Client: How does a nanobody grip a site made largely of loops, where oily and charged side chains lie close together? My target is an NAD-dependent epimerase/dehydratase family protein from Antarcticimicrobium luteum.

Target sequence: MSNYNRNLIHEASILRVTNTYRVGQAIKPGFGVIPTLVNALRTGDSFKIFGSGNMQRDYVNVVDVQRAIAAAIDAGGAGVVNIGTGRGTSINELIAEVQELSGRTLNVEYVEADKNEPTYYQLDISRAENALGWKPTVSLREGLTQILGMADLL

Starting nanobody: DVQLVESGGGLVNPGGSLRLSCAASGRTSSIGIMGWFRQAPGKEREFVVAINSQGYTKDAVSLEGRFTISRDNAKNTVYLQINSLRPEDTAVYYCASAQGPFYGDVKDPDDYDYWGQGTLVTVSS

Predicted complex (target, then binder):
Amino acid sequence: MSNYNRNLIHEASILRVTNTYRVGQAIKPGFGVIPTLVNALRTGDSFKIFGSGNMQRDYVNVVDVQRAIAAAIDAGGAGVVNIGTGRGTSINELIAEVQELSGRTLNVEYVEADKNEPTYYQLDISRAENALGWKPTVSLREGLTQILGMADLL
Amino acid sequence: DVQLVESGGGLVNPGGSLRLSCAASGRTSSIGIMGWFRQAPGKEREFVVAINSQGYTKDAVSLEGRFTISRDNAKNTVYLQINSLRPEDTAVYYCASAQGPFYGDVKDPDDYDYWGQGTLVTVSS
Repeated sequence: MSNYNRNLIHEASILRVTNTYRVGQAIKPGFGVIPTLVNALRTGDSFKIFGSGNMQRDYVNVVDVQRAIAAAIDAGGAGVVNIGTGRGTSINELIAEVQELSGRTLNVEYVEADKNEPTYYQLDISRAENALGWKPTVSLREGLTQILGMADLL
Repeated sequence: DVQLVESGGGLVNPGGSLRLSCAASGRTSSIGIMGWFRQAPGKEREFVVAINSQGYTKDAVSLEGRFTISRDNAKNTVYLQINSLRPEDTAVYYCASAQGPFYGDVKDPDDYDYWGQGTLVTVSS
């Protein structure tokens, strides 16, 4: 897990937050897969995948991250705790979900990759429940539905 | 198979400006993002600013817009313009890049594929 996404420190608690997304975030294509998918859906622009598209990431809604911060403040001193959904989602799975929800087809182009890509990812979030009483409450499908609704793509 | 070479570091007075360059060579046609990080003595490497292949930029909010990235596609070079320099900007500045459409976290060093050797910026008092 990256240092950049995780260093939310409060009273000896360190929250390691995975890939956070927010409903209503400004769309800057090429800075995050979800905004880039939404832009490609709106414009019909090509959505390029380097490699197989099977690389997985865990996408957690900012609402749940905010709840984790509040829980860490209340708990005090929970140690190092991962904050995410506990489920890896590939780019191919994101594409399928967005197409199903919107009823539209993305213009997907696969481009040759240089090396092997990791295809499996599962963040262990059990400590968040055990130490903070925290679980994610927004599924990726629910989050994508809200994002597409805000973009008038449902 | 991408090499990044930073240049332009040096000693500068507070309130001054400096322009860093990062020249990319090798397999540059598939670079999806280039960015700048910095590391002050005793601190972790931190994100400064990045530009993707489509020309969109993202900067660290804590730097208050004093750091601007630009790109010269003909030279495969990105520039970091640093304005209103302060002593706390003293650091080694690193250029980084990643291949392909960048779907990672722009602020996470682990999501970048290639790194330069760094160039030192010192802001005097």

Consultant: It has to make up for the water it displaces from each polar group. All structures and outcomes here are computed estimates that only experiments could confirm. Numbering runs sequentially along each chain, without an antibody scheme.

Client: After A50F/T57Y in CDR2 and G100Y/Y103P in CDR3, does the binder bind more or less avidly?

Consultant: Less avidly, the predictions suggest. Neither version settles into a reliable pose, so contacts cannot explain why. The start remains the running best.

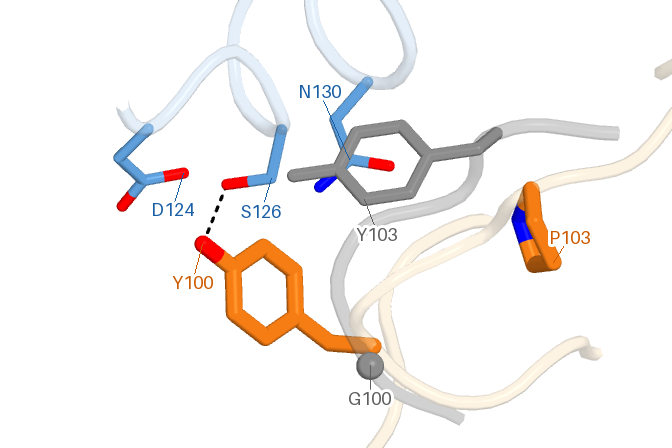
Y103P and G100Y with target D124, S126 and N130, the old binder overlaid on the new pose; old side chains are gray, new ones orange and target residues blue. Throughout, dashed lines are the polar contacts of just the one model drawn; the description keeps to bonds found in a majority of the models.

Client: Briefly: K58E, in CDR2, and binding?

Consultant: It improves predicted binding and becomes the running best. A credible pose appears, with binder E58 forming a salt bridge to target K28 and packing against F31. Reversing the charge plausibly turns repulsion into attraction.

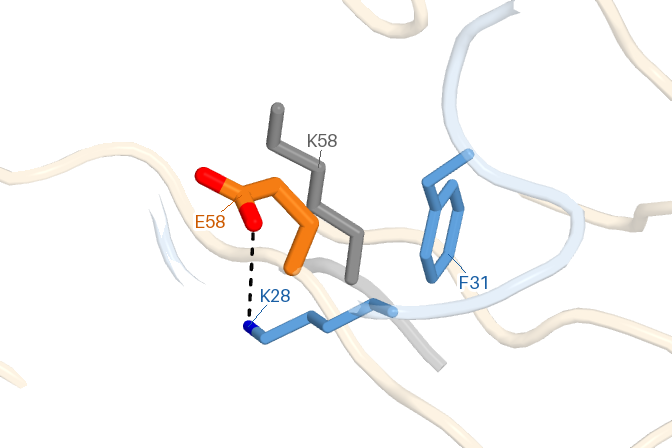
K58E with target K28 and F31.

Client: Which direction does affinity move with R27Y/Y103K, in CDR1 and CDR3?

Consultant: Downward, by prediction, so neither is kept. The pose becomes uncertain. Binder R27 had paired with target D114, while binder Y103 lay against target V33, T36, F47, K48 and I91 and hydrogen-bonded to the K48 backbone. Lysine seems ill suited to that largely oily pocket, but either replacement could be responsible.

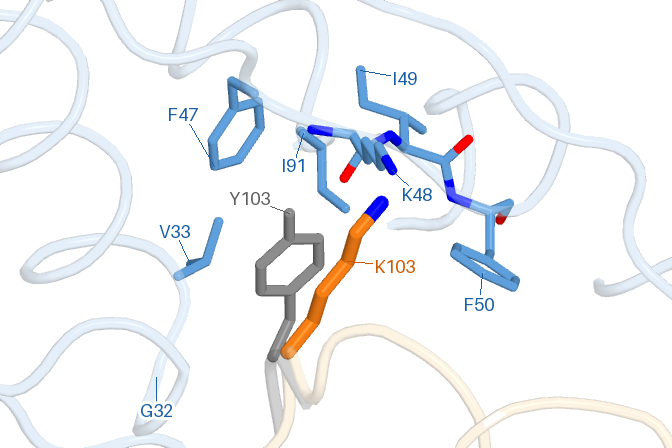
Y103K overlaid on the earlier pose, with target V33, F47, K48 and I91.

Client: I'm deciding whether to order S30K/F102H, in CDR1 and CDR3. Is it better or worse than the running best?

Consultant: Better in the model, and both carry forward. Binder S30 had no stable contact, and K30 just grazes target D114. Binder H102 only brushes target G30 and G32, losing the backbone hydrogen bond F102 made with G32. Elsewhere, binder Q99 and Y114 gain hydrogen bonds to target D114, which may explain more than the replaced residues do.

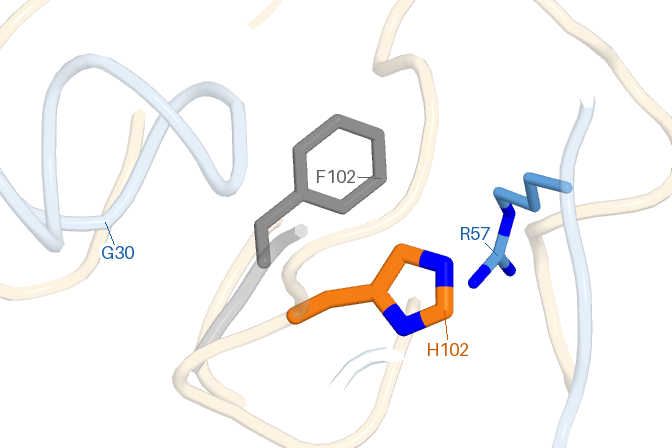
F102H with target G30 and R57.

Client: Tell me plainly whether I33V in CDR1, with H102V/K107H/D111E in CDR3, helps or harms.

Consultant: It helps predicted binding greatly, giving a new running best. Binder V102 makes backbone hydrogen bonds with target G30 and G32, glycines whose lack of side chains allows a close approach. Binder V33 packs on target F31 as I33 did, E111 keeps the salt bridge D111 had with target R57, and position 107, formerly unengaged, skims target N5.

Other contacts rearrange: binder K30 reaches target F50 as Q99 leaves it, and binder E58 packs against target K28. The backbone pairing is an appealing explanation, but this step cannot single out one replacement.

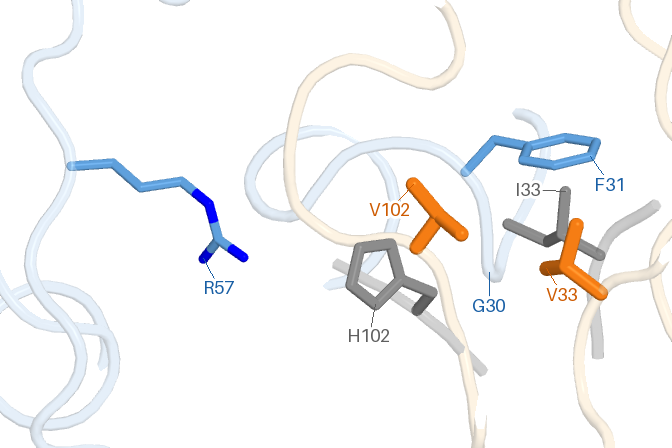
H102V and I33V with target G30, F31 and R57.

Client: Does E58K, going back to lysine, improve binding?

Consultant: No, predicted binding worsens, so E58 stays. Binder K58 still touches target F31 but loses both the packing and the salt bridge with K28. That supports charge pairing as the reason glutamate suits this position.

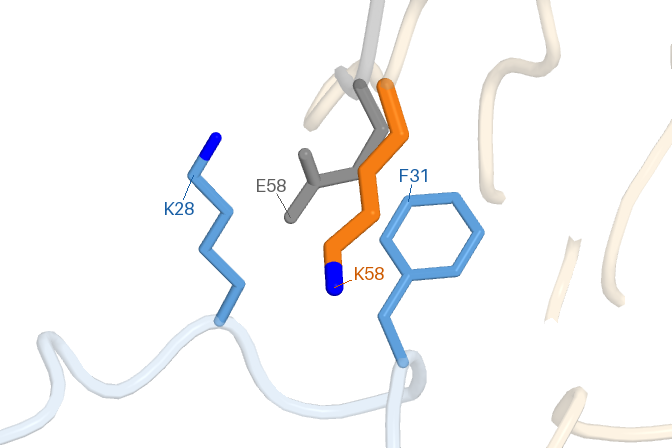
E58K with target K28 and F31.

Client: After T57W, in CDR2, is binding more or less avid?

Consultant: Apparently neither; modelled binding looks unchanged, and T57 stays. Both residues hydrogen-bond to target K28 through the binder's backbone, which probably explains why the bigger side chain adds nothing.

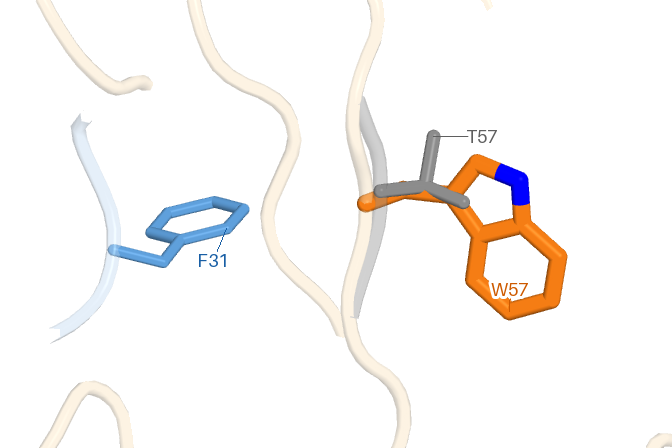
T57W with target F31.

Client: Briefly: Q99N/V102R, both in CDR3?

Consultant: They badly impair predicted binding and are dropped. Binder Q99 had hydrogen bonds with target D114 and K115, whereas the shorter N99 hardly reaches D114. Binder R102 loses the backbone pairing with target G30 and G32 and brings positive charge near K115. Binder K30 also loses its hold on target F50 and E112. Short reach and repulsion may both contribute.

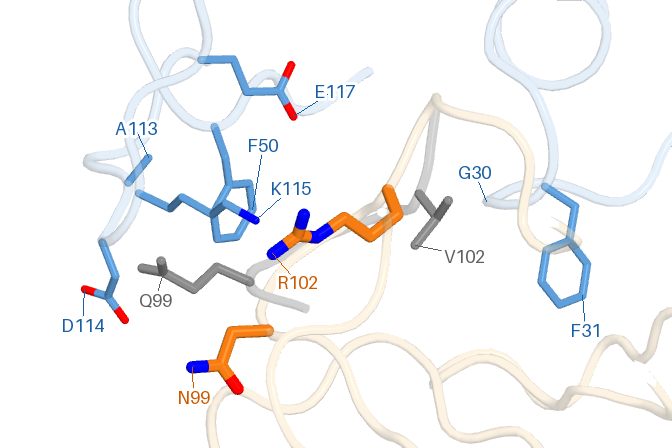
V102R and Q99N with target G30, F31, D114 and K115.

Client: Which way does affinity move with A98R, in CDR3?

Consultant: Its predicted value stays put, and A98 is retained. The alanine had no lasting contact. Arginine forms a salt bridge with target E117 but also sits near the positive target R57, so attraction and repulsion may cancel. Neighbouring contacts are both gained and lost.

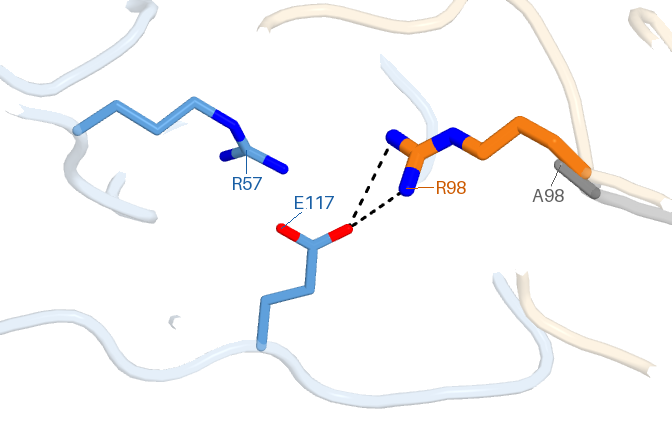
A98R with target R57 and E117.

Client: Should I order Y56P/E58R, in CDR2? Better or worse than the running best?

Consultant: Far worse by prediction, so it is set aside. Binder Y56 had covered target K28, P29 and F31, and E58 had paired with K28. Neither new residue keeps a steady contact, and binder T57 loses its backbone bond too. Arginine repeats the charge problem inferred for lysine, while proline removes a broad ring and constrains the backbone. Their separate costs are unknown.

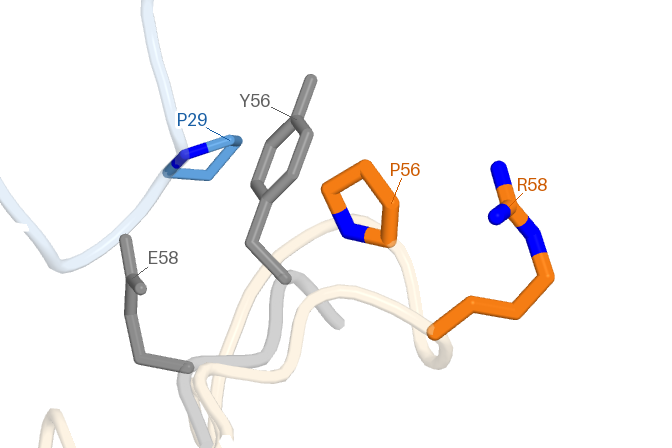
Y56P and E58R with target P29, the old binder overlaid on the new pose.

Client: Plainly, does Y56Q in CDR2, with G100K/Y103N/D108E in CDR3, help or harm?

Consultant: It harms predicted binding severely, and nothing is kept. No dependable pose remains. Binder G100 had only grazed target F50, and D108 had no regular partner. The likelier cause is losing the binder's tyrosines, Y56 from target P29 and F31 and Y103 from the pocket by F47, though neither is tested alone.

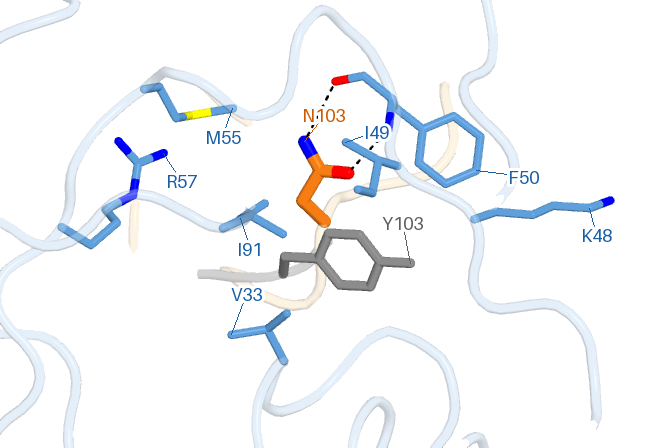
Y103N with target V33, K48, F50 and I91.

Client: Does N52T/D113L, in CDR2 and CDR3, improve binding?

Consultant: No, it is predicted to be roughly neutral, so the running best stands. Binder T52 gives up the hydrogen bond from N52 to the target P29 backbone, but packs on G30 as well as F31. Binder L113 trades a salt bridge with target K115 for packing against it. These contacts, plus a new salt bridge from binder K30 to target D114, may offset the losses.

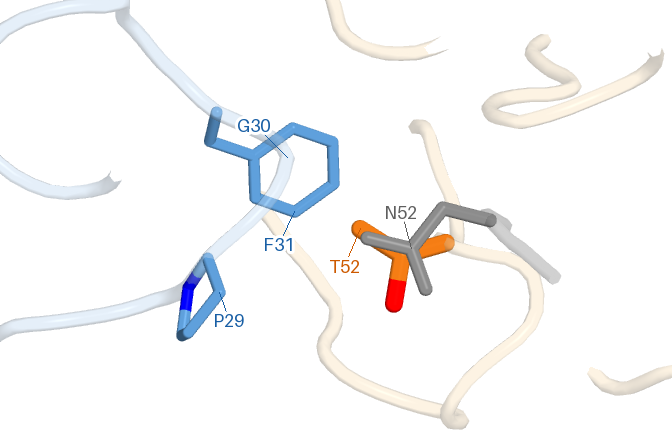
N52T with target P29, G30 and F31.

Client: After V102E, in CDR3, does it bind more or less avidly?

Consultant: Much less avidly, the model suggests, so V102 stays. The pose shifts, and binder E102 pairs its backbone with target V33 instead of G30 and G32. Binder N52, Y56 and T57 lose contacts with target K28 and P29. A charge is probably hard to accommodate against this uncharged stretch.

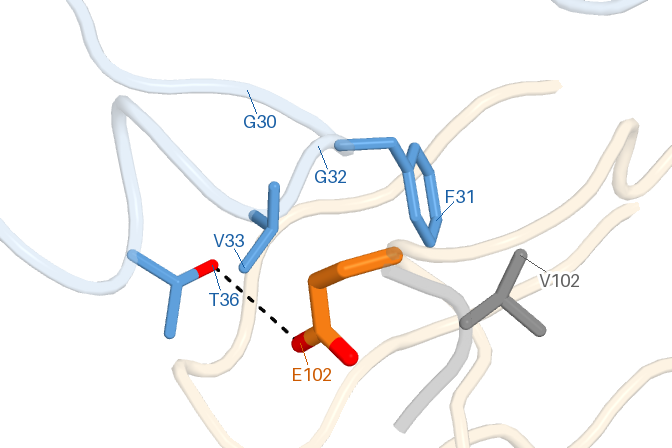
V102E with target G30, F31, G32, V33 and T36.

Client: Briefly: Y56T in CDR2, with P101R/V102L/E111K in CDR3?

Consultant: It sharply impairs predicted binding and is not adopted. The pose is no longer reliable. The replacements remove binder Y56's ring from target F31, take away P101 where it packed on target G30 and F50, and alter the glycine-pairing position 102. Binder E111, the partner of target R57, also turns positive. This step cannot divide the blame.

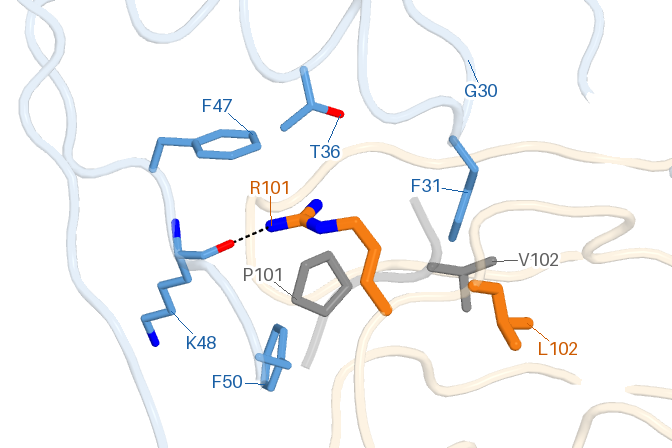
P101R and V102L with target G30, F31 and F50.

Client: Which direction does affinity move with V102L alone?

Consultant: Essentially nowhere in the prediction, and V102 is retained. Leucine preserves the backbone bonds to target G30 and G32 and adds packing on F31 without evident benefit. The previous step's loss therefore probably comes from its other replacements.

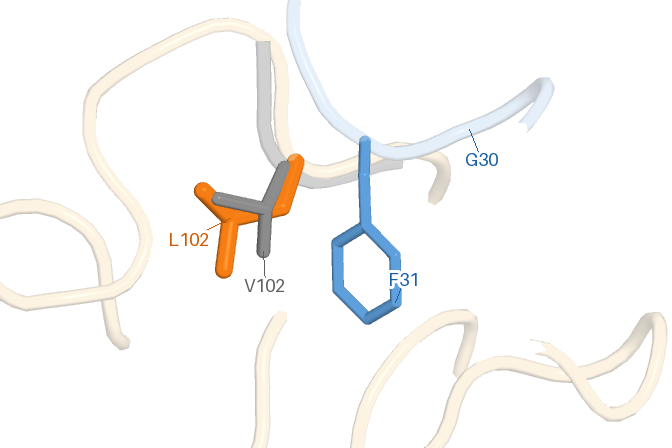
V102L with target G30 and F31.

Client: Which design is best overall?

Consultant: The one carrying S30K/I33V/K58E/F102V/K107H/D111E. It has a confident modelled interface and is predicted to bind far better than the start.

Final sequence: DVQLVESGGGLVNPGGSLRLSCAASGRTSKIGVMGWFRQAPGKEREFVVAINSQGYTEDAVSLEGRFTISRDNAKNTVYLQINSLRPEDTAVYYCASAQGPVYGDVHDPDEYDYWGQGTLVTVSS

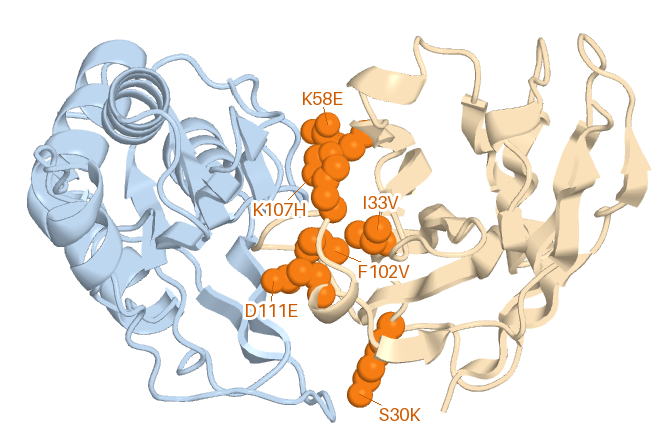
The final complex, with the target pale blue, the binder pale orange and side chains that differ from the start as orange spheres.

Client: So what does this target want from a binder?

Consultant: The predictions favor a close fit along target K28 to V33. The clearest preferences are glutamate at binder 58, facing target K28, and an aliphatic valine or leucine at binder 102, pairing backbones with target G30 and G32.

On less direct evidence, they favor keeping binder Y56 over target P29 and F31, and binder Y103 in the pocket of V33, F47 and I91. Binder P101 against target F50, Q99 reaching target D114 and K115, and an acid at binder 111 for target R57 complete the interface.

Binder 57 and 98 tolerate the larger residues tried, as 52 and 113 tolerate their joint replacement, without predicted gain. The predictions argue against positive charge at binder 58, charge at 102, and combinations that remove Y56 or Y103.